# Substitutions in a minibinder against an IPExxxVDY family protein

The binder covered a mixed surface on its target, an IPExxxVDY family protein from Flavobacteriaceae: a helix bearing exposed phenylalanines, a neighbouring strand, a highly charged loop and a second loop presenting a tyrosine.

Target sequence: MAKLILDTPIDIDFKLIGLNANLEPFKLAFLINQKLHLAFRRKEEDITLIHQGYKINFALYSYCDPKTECVLYFIQNKSKYIDQKPKFVASLFENEQEVMGKFLIESHKQCDYFIKIEDESKRFKTKKLSMQLNEIPQIVSAYEIATETLKSPENLTFE

Starting binder, 66 residues: MMSIEELVKKVKKILEDNPEEVAEELASMIVENFSDEVISEVMSKLNPKQRKKFERFLQDYFQKNQ

The predicted pose of the binder on its target:
Amino acid sequence: MAKLILDTPIDIDFKLIGLNANLEPFKLAFLINQKLHLAFRRKEEDITLIHQGYKINFALYSYCDPKTECVLYFIQNKSKYIDQKPKFVASLFENEQEVMGKFLIESHKQCDYFIKIEDESKRFKTKKLSMQLNEIPQIVSAYEIATETLKSPENLTFE
Amino acid sequence: MMSIEELVKKVKKILEDNPEEVAEELASMIVENFSDEVISEVMSKLNPKQRKKFERFLQDYFQKNQ
Repeated sequence: MAKLILDTPIDIDFKLIGLNANLEPFKLAFLINQKLHLAFRRKEEDITLIHQGYKINFALYSYCDPKTECVLYFIQNKSKYIDQKPKFVASLFENEQEVMGKFLIESHKQCDYFIKIEDESKRFKTKKLSMQLNEIPQIVSAYEIATETLKSPENLTFE
Repeated sequence: MMSIEELVKKVKKILEDNPEEVAEELASMIVENFSDEVISEVMSKLNPKQRKKFERFLQDYFQKNQ
């Protein structure tokens, strides 16, 4: 079998929360920061995928918790932007819908955003965070994702 | 009154040519006067560097105006 151990070399040592919320990333980051006393900040880098020659960007925010030294990322799952400089206007119009709406994690298209938790101690209280997120009225749902169910976990192993 | 294309052109020029204080005033004006749908459309027409810079200014605006 060609895929017997393809994902085994990738050690997944982070926790993941999926979020459903119909807000711009900067507004949702603000609400999370305000309500949960975090400080997510827009990073200089995006997460980037290459699809059919198009460069597709996903927004990335980060926060290092000074108390636990855990690193948290707030990550967009749905592409709203095409980063390719278009020179074929007709081709761009024909392909724009195919490229727009591209997902960072295709196995979890229902998620608008993720929060990725890097915690070497494995003591970060991920369930508490998801419960607090669910108390924010603008968040429809927040839930832990079993990371072994991800089909493209390498897309979340940036930096 | 102002079209999306005119707004995008203004945003791009200010992000390229102006000090951070002027860009913050632009971000404030945009958030106070335009819907999220308009803001999203403006961002979709920015390159990644411009979009990230604009997003940071929008974050700062909300922080200041709590």

All structures and binding effects described here were predicted by computation, and none was measured in a laboratory.

The binder engaged through helices 3 and 4. Its I39, M43, L58 and F62 gathered around target F26, while its D36, E55, R56 and D60 formed salt bridges with target K27, R42, E44 and R41, respectively. Each mutant was made from, and compared with, the current lead, initially this design. All substitutions were in the binder.

1. M43Y/R51K/D60Y decreased predicted affinity. Binder M43 had rested against target F26 and Y81, R51 against target Y81, and D60 had paired with target R41. Tyrosine could not keep that salt bridge, but the mutant had no reliable pose, so the cause remained uncertain.

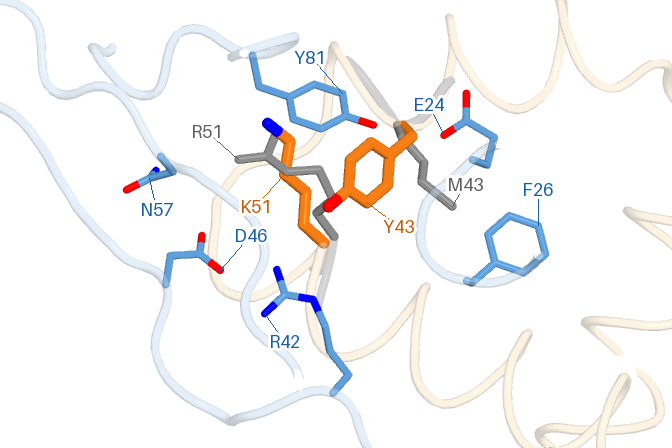
M43Y and R51K overlaid on the earlier pose, with old side chains gray, new ones orange and target residues, including F26 and Y81, blue. In every panel, a dashed line is a polar contact in that particular model; a bond that most other predictions lack is treated as absent in the text.

2. With S40K/R51K, computed binding went down. Binder S40 had only grazed target E24, K80 and Y81, and the new contacts could not be established. Both mutants so far shared R51K, hinting that lysine replaced arginine's flat end group poorly against target Y81, although it was never tested alone.

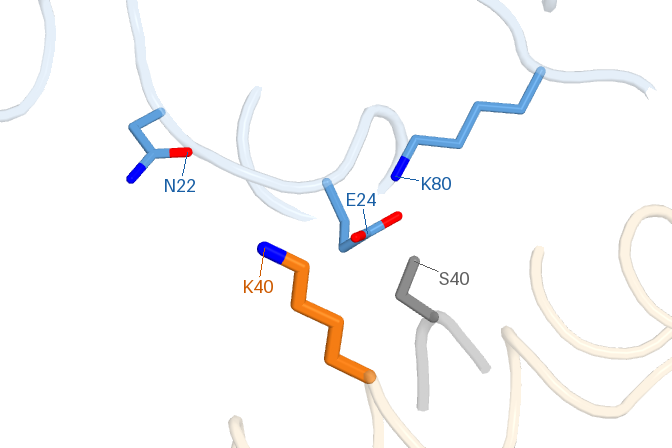
S40K beside target N22, E24 and K80.

3. I39V/S40M/K52R left predicted affinity about the same and was not kept. Valine still touched target F26, methionine reached target E24, and arginine added a salt bridge to target D46. Losses elsewhere may have offset these gains, as binder F62 left target F26 and K27.

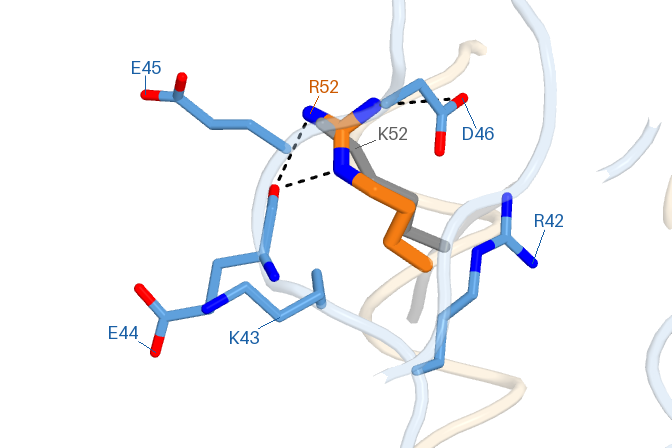
K52R along the target loop from R42 to D46.

4. The R51Y/E55A mutant was predicted to bind more weakly. Its placement was uncertain, but alanine could reproduce neither the salt bridge from binder E55 to target R42 nor its hydrogen bond to target Y61. Replacing the arginine beside target Y81 may also have contributed.

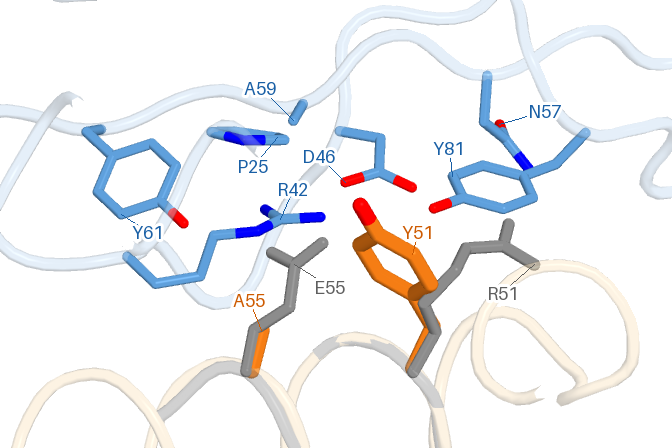
E55A and R51Y overlaid on the earlier pose near target R42, Y61 and Y81.

5. D36W/R51W made the design less likely to bind, by the model. The tryptophans replaced an aspartate paired with target K27 and an arginine lying against target Y81. Lost charge or added bulk could have been responsible, but no dependable structure emerged to distinguish them.

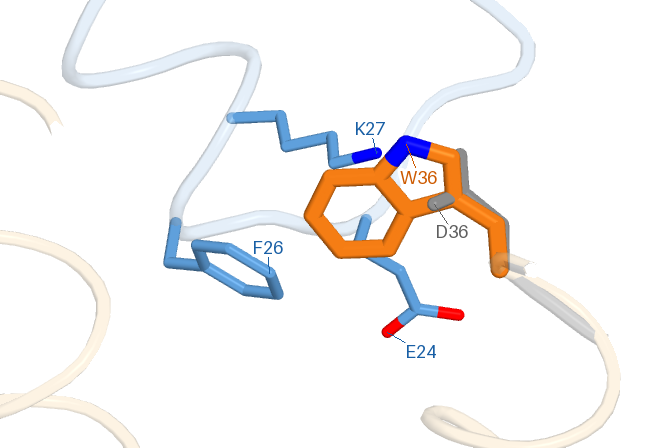
D36W overlaid on the earlier pose near target E24, F26 and K27.

6. After E55D/L58K/Q59R, the modelled interface deteriorated, and the binder could not be placed with confidence. Binder L58 had covered target F26, while Q59 had hydrogen-bonded to the backbone of target F40 and R42. Positive charges plausibly suited neither the hydrophobic patch nor the nearby target arginines. The effect of E55D could not be separated.

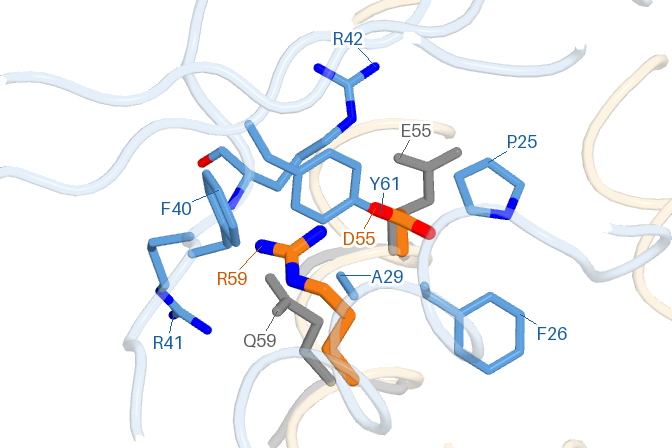
Q59R and E55D overlaid on the earlier pose near target F26, R41, R42 and Y61.

7. E55D/F62L increased predicted affinity greatly, and this mutant became the current lead. The shorter aspartate kept glutamate's bonds to target R42 and Y61, while also contacting target F26 and hydrogen-bonding to its backbone. Backbone amides near the start of a helix often make good partners for a carboxylate. Leucine retained target F26 and F30 but gave up K27, and binder Q63 gained a hydrogen bond to target N33. Neither substitution could be credited alone.

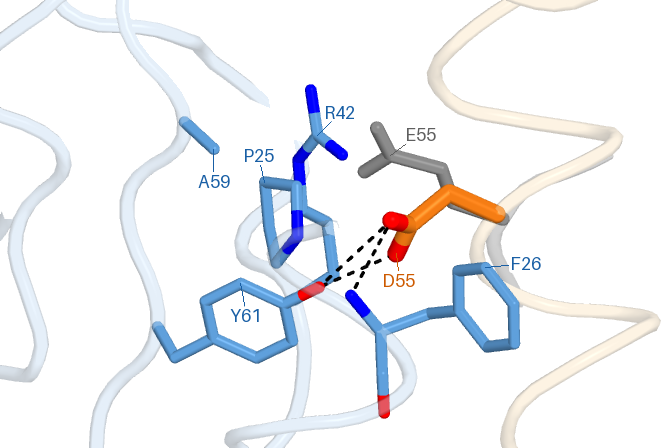
E55D among target P25, F26, R42 and Y61.

8. Computed binding went down sharply with D36Y/P48S/D55Q. No trustworthy pose remained, but the acids that had paired with target K27 and R42 were both gone, as was the proline touching target N57. Glutamine can hydrogen-bond but carries no charge, so lost salt bridges offered one likely explanation.

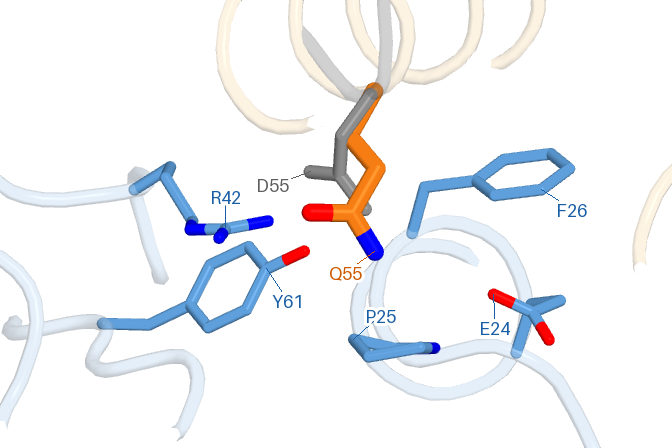
D55Q overlaid on the earlier pose near target F26, R42 and Y61.

9. S3T/K52R/D55E made little difference to computed binding, and the current lead stayed. Binder position 3 made no lasting contact. Glutamate lost the hydrogen bond to the backbone of target F26, while arginine again paired with target D46. Either these effects cancelled, or the acid's length mattered less than mutant 7 suggested.

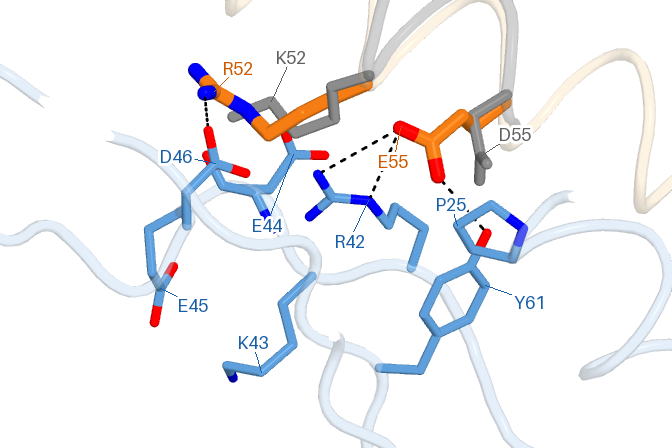
K52R and D55E with target R42, D46 and Y61.

10. The M43F/K52R/Q59F mutant was predicted to bind more tightly and became the current lead. At binder position 43, methionine had touched only target F26, whereas phenylalanine also reached target E24 and Y81. Binder R52 extended along the charged loop to target E45 and D46. Binder F59 traded a hydrogen bond to the backbone of target F40 for packing against target F26, A29, F30 and Y61. Fuller burial of this aromatic patch probably helped, though the substitutions were not tested separately.

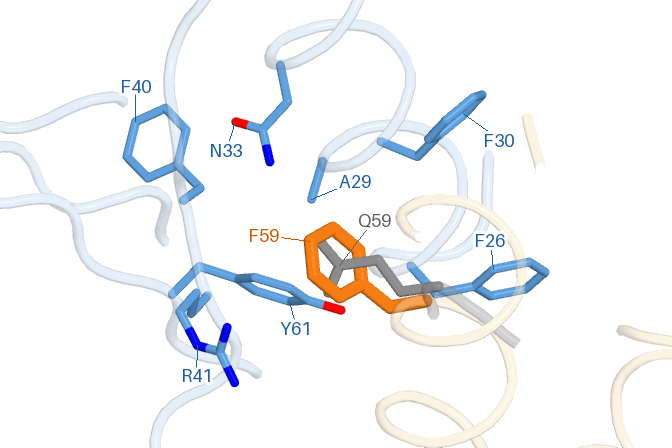
Q59F among target F26, A29, F30 and Y61.

11. R51T/F59A caused a large decrease in predicted affinity. Alanine lost phenylalanine's contacts with the aromatic patch, and threonine lost arginine's packing on target Y81 and its salt bridge to target D83. The binder also shifted, suggesting that the small side chains could not hold it in place.

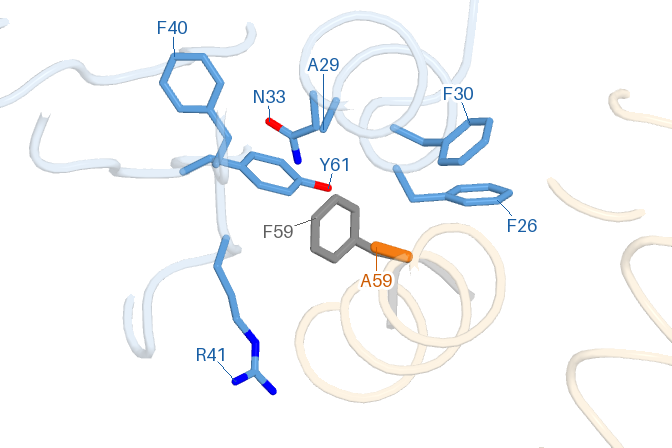
F59A with target F26, A29, F30 and Y61.

12. With F43W/S44L/Q63T, the modelled interface deteriorated markedly. Tryptophan kept target E24 and F26 and added P25, but binder positions 43, 44 and 51 all lost contact with target Y81. Threonine also dropped the hydrogen bond to target N33. The bulkier pair on helix 3 may have fitted poorly against the tyrosine-bearing loop.

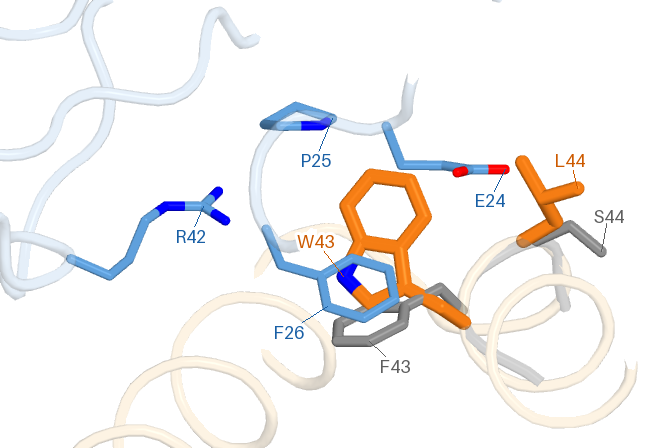
F43W and S44L near target E24, P25 and F26, with the old binder overlaid on the new pose.

13. D55E/F59V left the design far less likely to bind, by the model. Glutamate kept its bonds to target R42 and Y61 but lost the one to the backbone of target F26. Valine touched target F26 and Y61 without reaching A29 or F30. Because mutant 9 had tolerated D55E, the lost ring was the likelier cause, although the surrounding sequence differed.

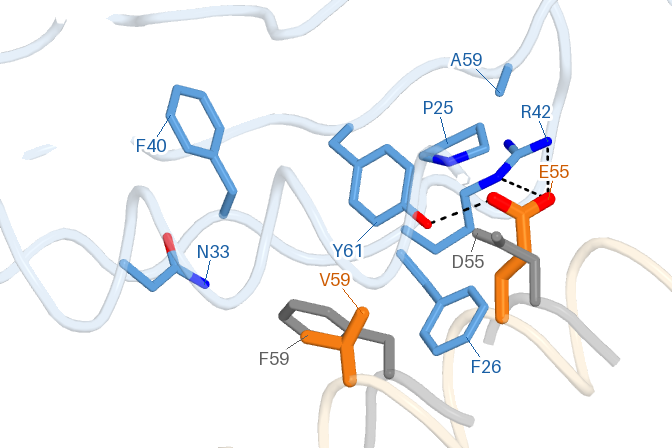
D55E and F59V with target F26, R42 and Y61.

14. Predicted affinity held roughly steady with I14V/N18G/R56Y, which was not carried forward. Binder positions 14 and 18 lay outside the interface. Tyrosine gave up arginine's contact with target R42 and found no stable replacement, suggesting that binder position 56 contributed little in this design.

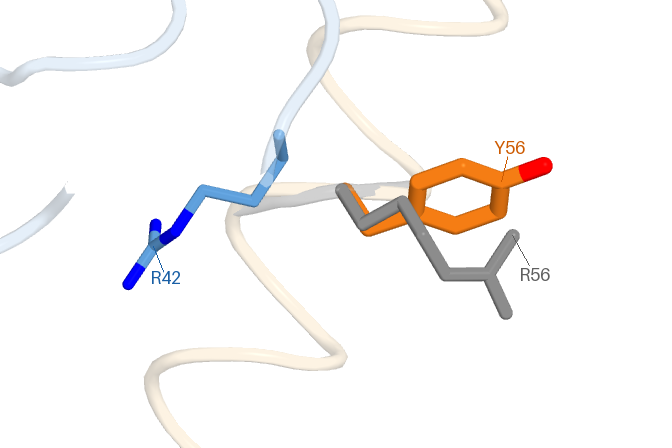
R56Y beside target R42.

15. S40G/R52H/L62I left computed binding essentially unchanged, so the current lead remained. Glycine lost serine's hydrogen bonds to target E24 and Y81. Histidine preserved the hydrogen bond to the backbone of target E44 and added one to that of K43, while isoleucine kept target F26 and F30 and reached K27. These positions appeared tolerant, at least in combination.

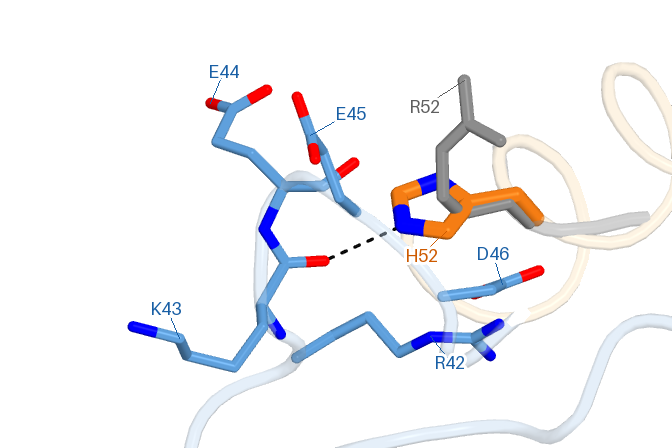
R52H along the target loop from R42 to D46.

16. The L46N/R52D mutant was predicted to bind much more weakly. Binder position 46 hardly met the target before or after. Aspartate paired with target R42 but lost the hydrogen bond to the backbone of target E44 and sat close to the acidic target D46. Repulsion there may have driven the accompanying shift, in which binder S44 and R51 left target Y81.

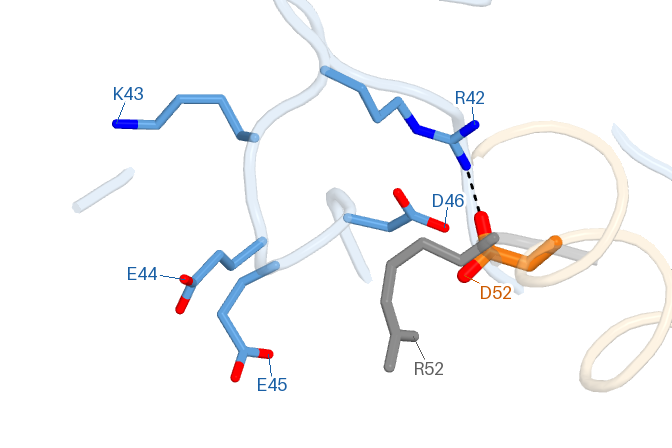
R52D with target R42, E44, E45 and D46.

The best design overall was mutant 10, which carried M43F/K52R/E55D/Q59F/F62L relative to the start. Its predicted affinity was far higher than the starting design's, and its interface was modelled with confidence.

Final sequence: MMSIEELVKKVKKILEDNPEEVAEELASMIVENFSDEVISEVFSKLNPKQRRKFDRFLFDYLQKNQ

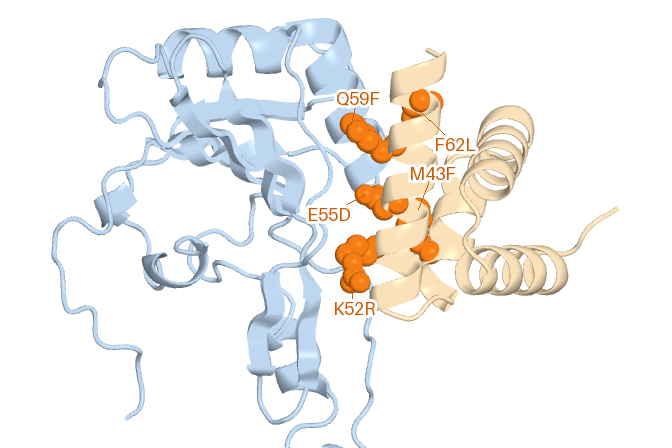
The final complex, with the target pale blue, the binder pale orange and side chains that differ from the start as orange spheres.

The predictions favored a hydrophobic cover over target F26 and F30, built from phenylalanines at binder positions 43 and 59 and aliphatic side chains at 39, 58 and 62. Beside it, they favored an acid at binder position 55 to engage target R42 and Y61, with aspartate also reaching the helix backbone. At the edges, the best design paired binder D36 with target K27, held target Y81 with binder F43, S44 and R51, and linked binder Q63 to target N33. Binder position 52 accepted lysine, arginine or histidine, each hydrogen-bonding to the charged loop's backbone.

The changes to avoid were inferred from combined substitutions. Predicted binding fell in mutants that neutralized binder position 36 or 55, replaced R51, shrank F59, enlarged F43 and S44 together, put positive charges at 58 and 59, or placed an acid at 52.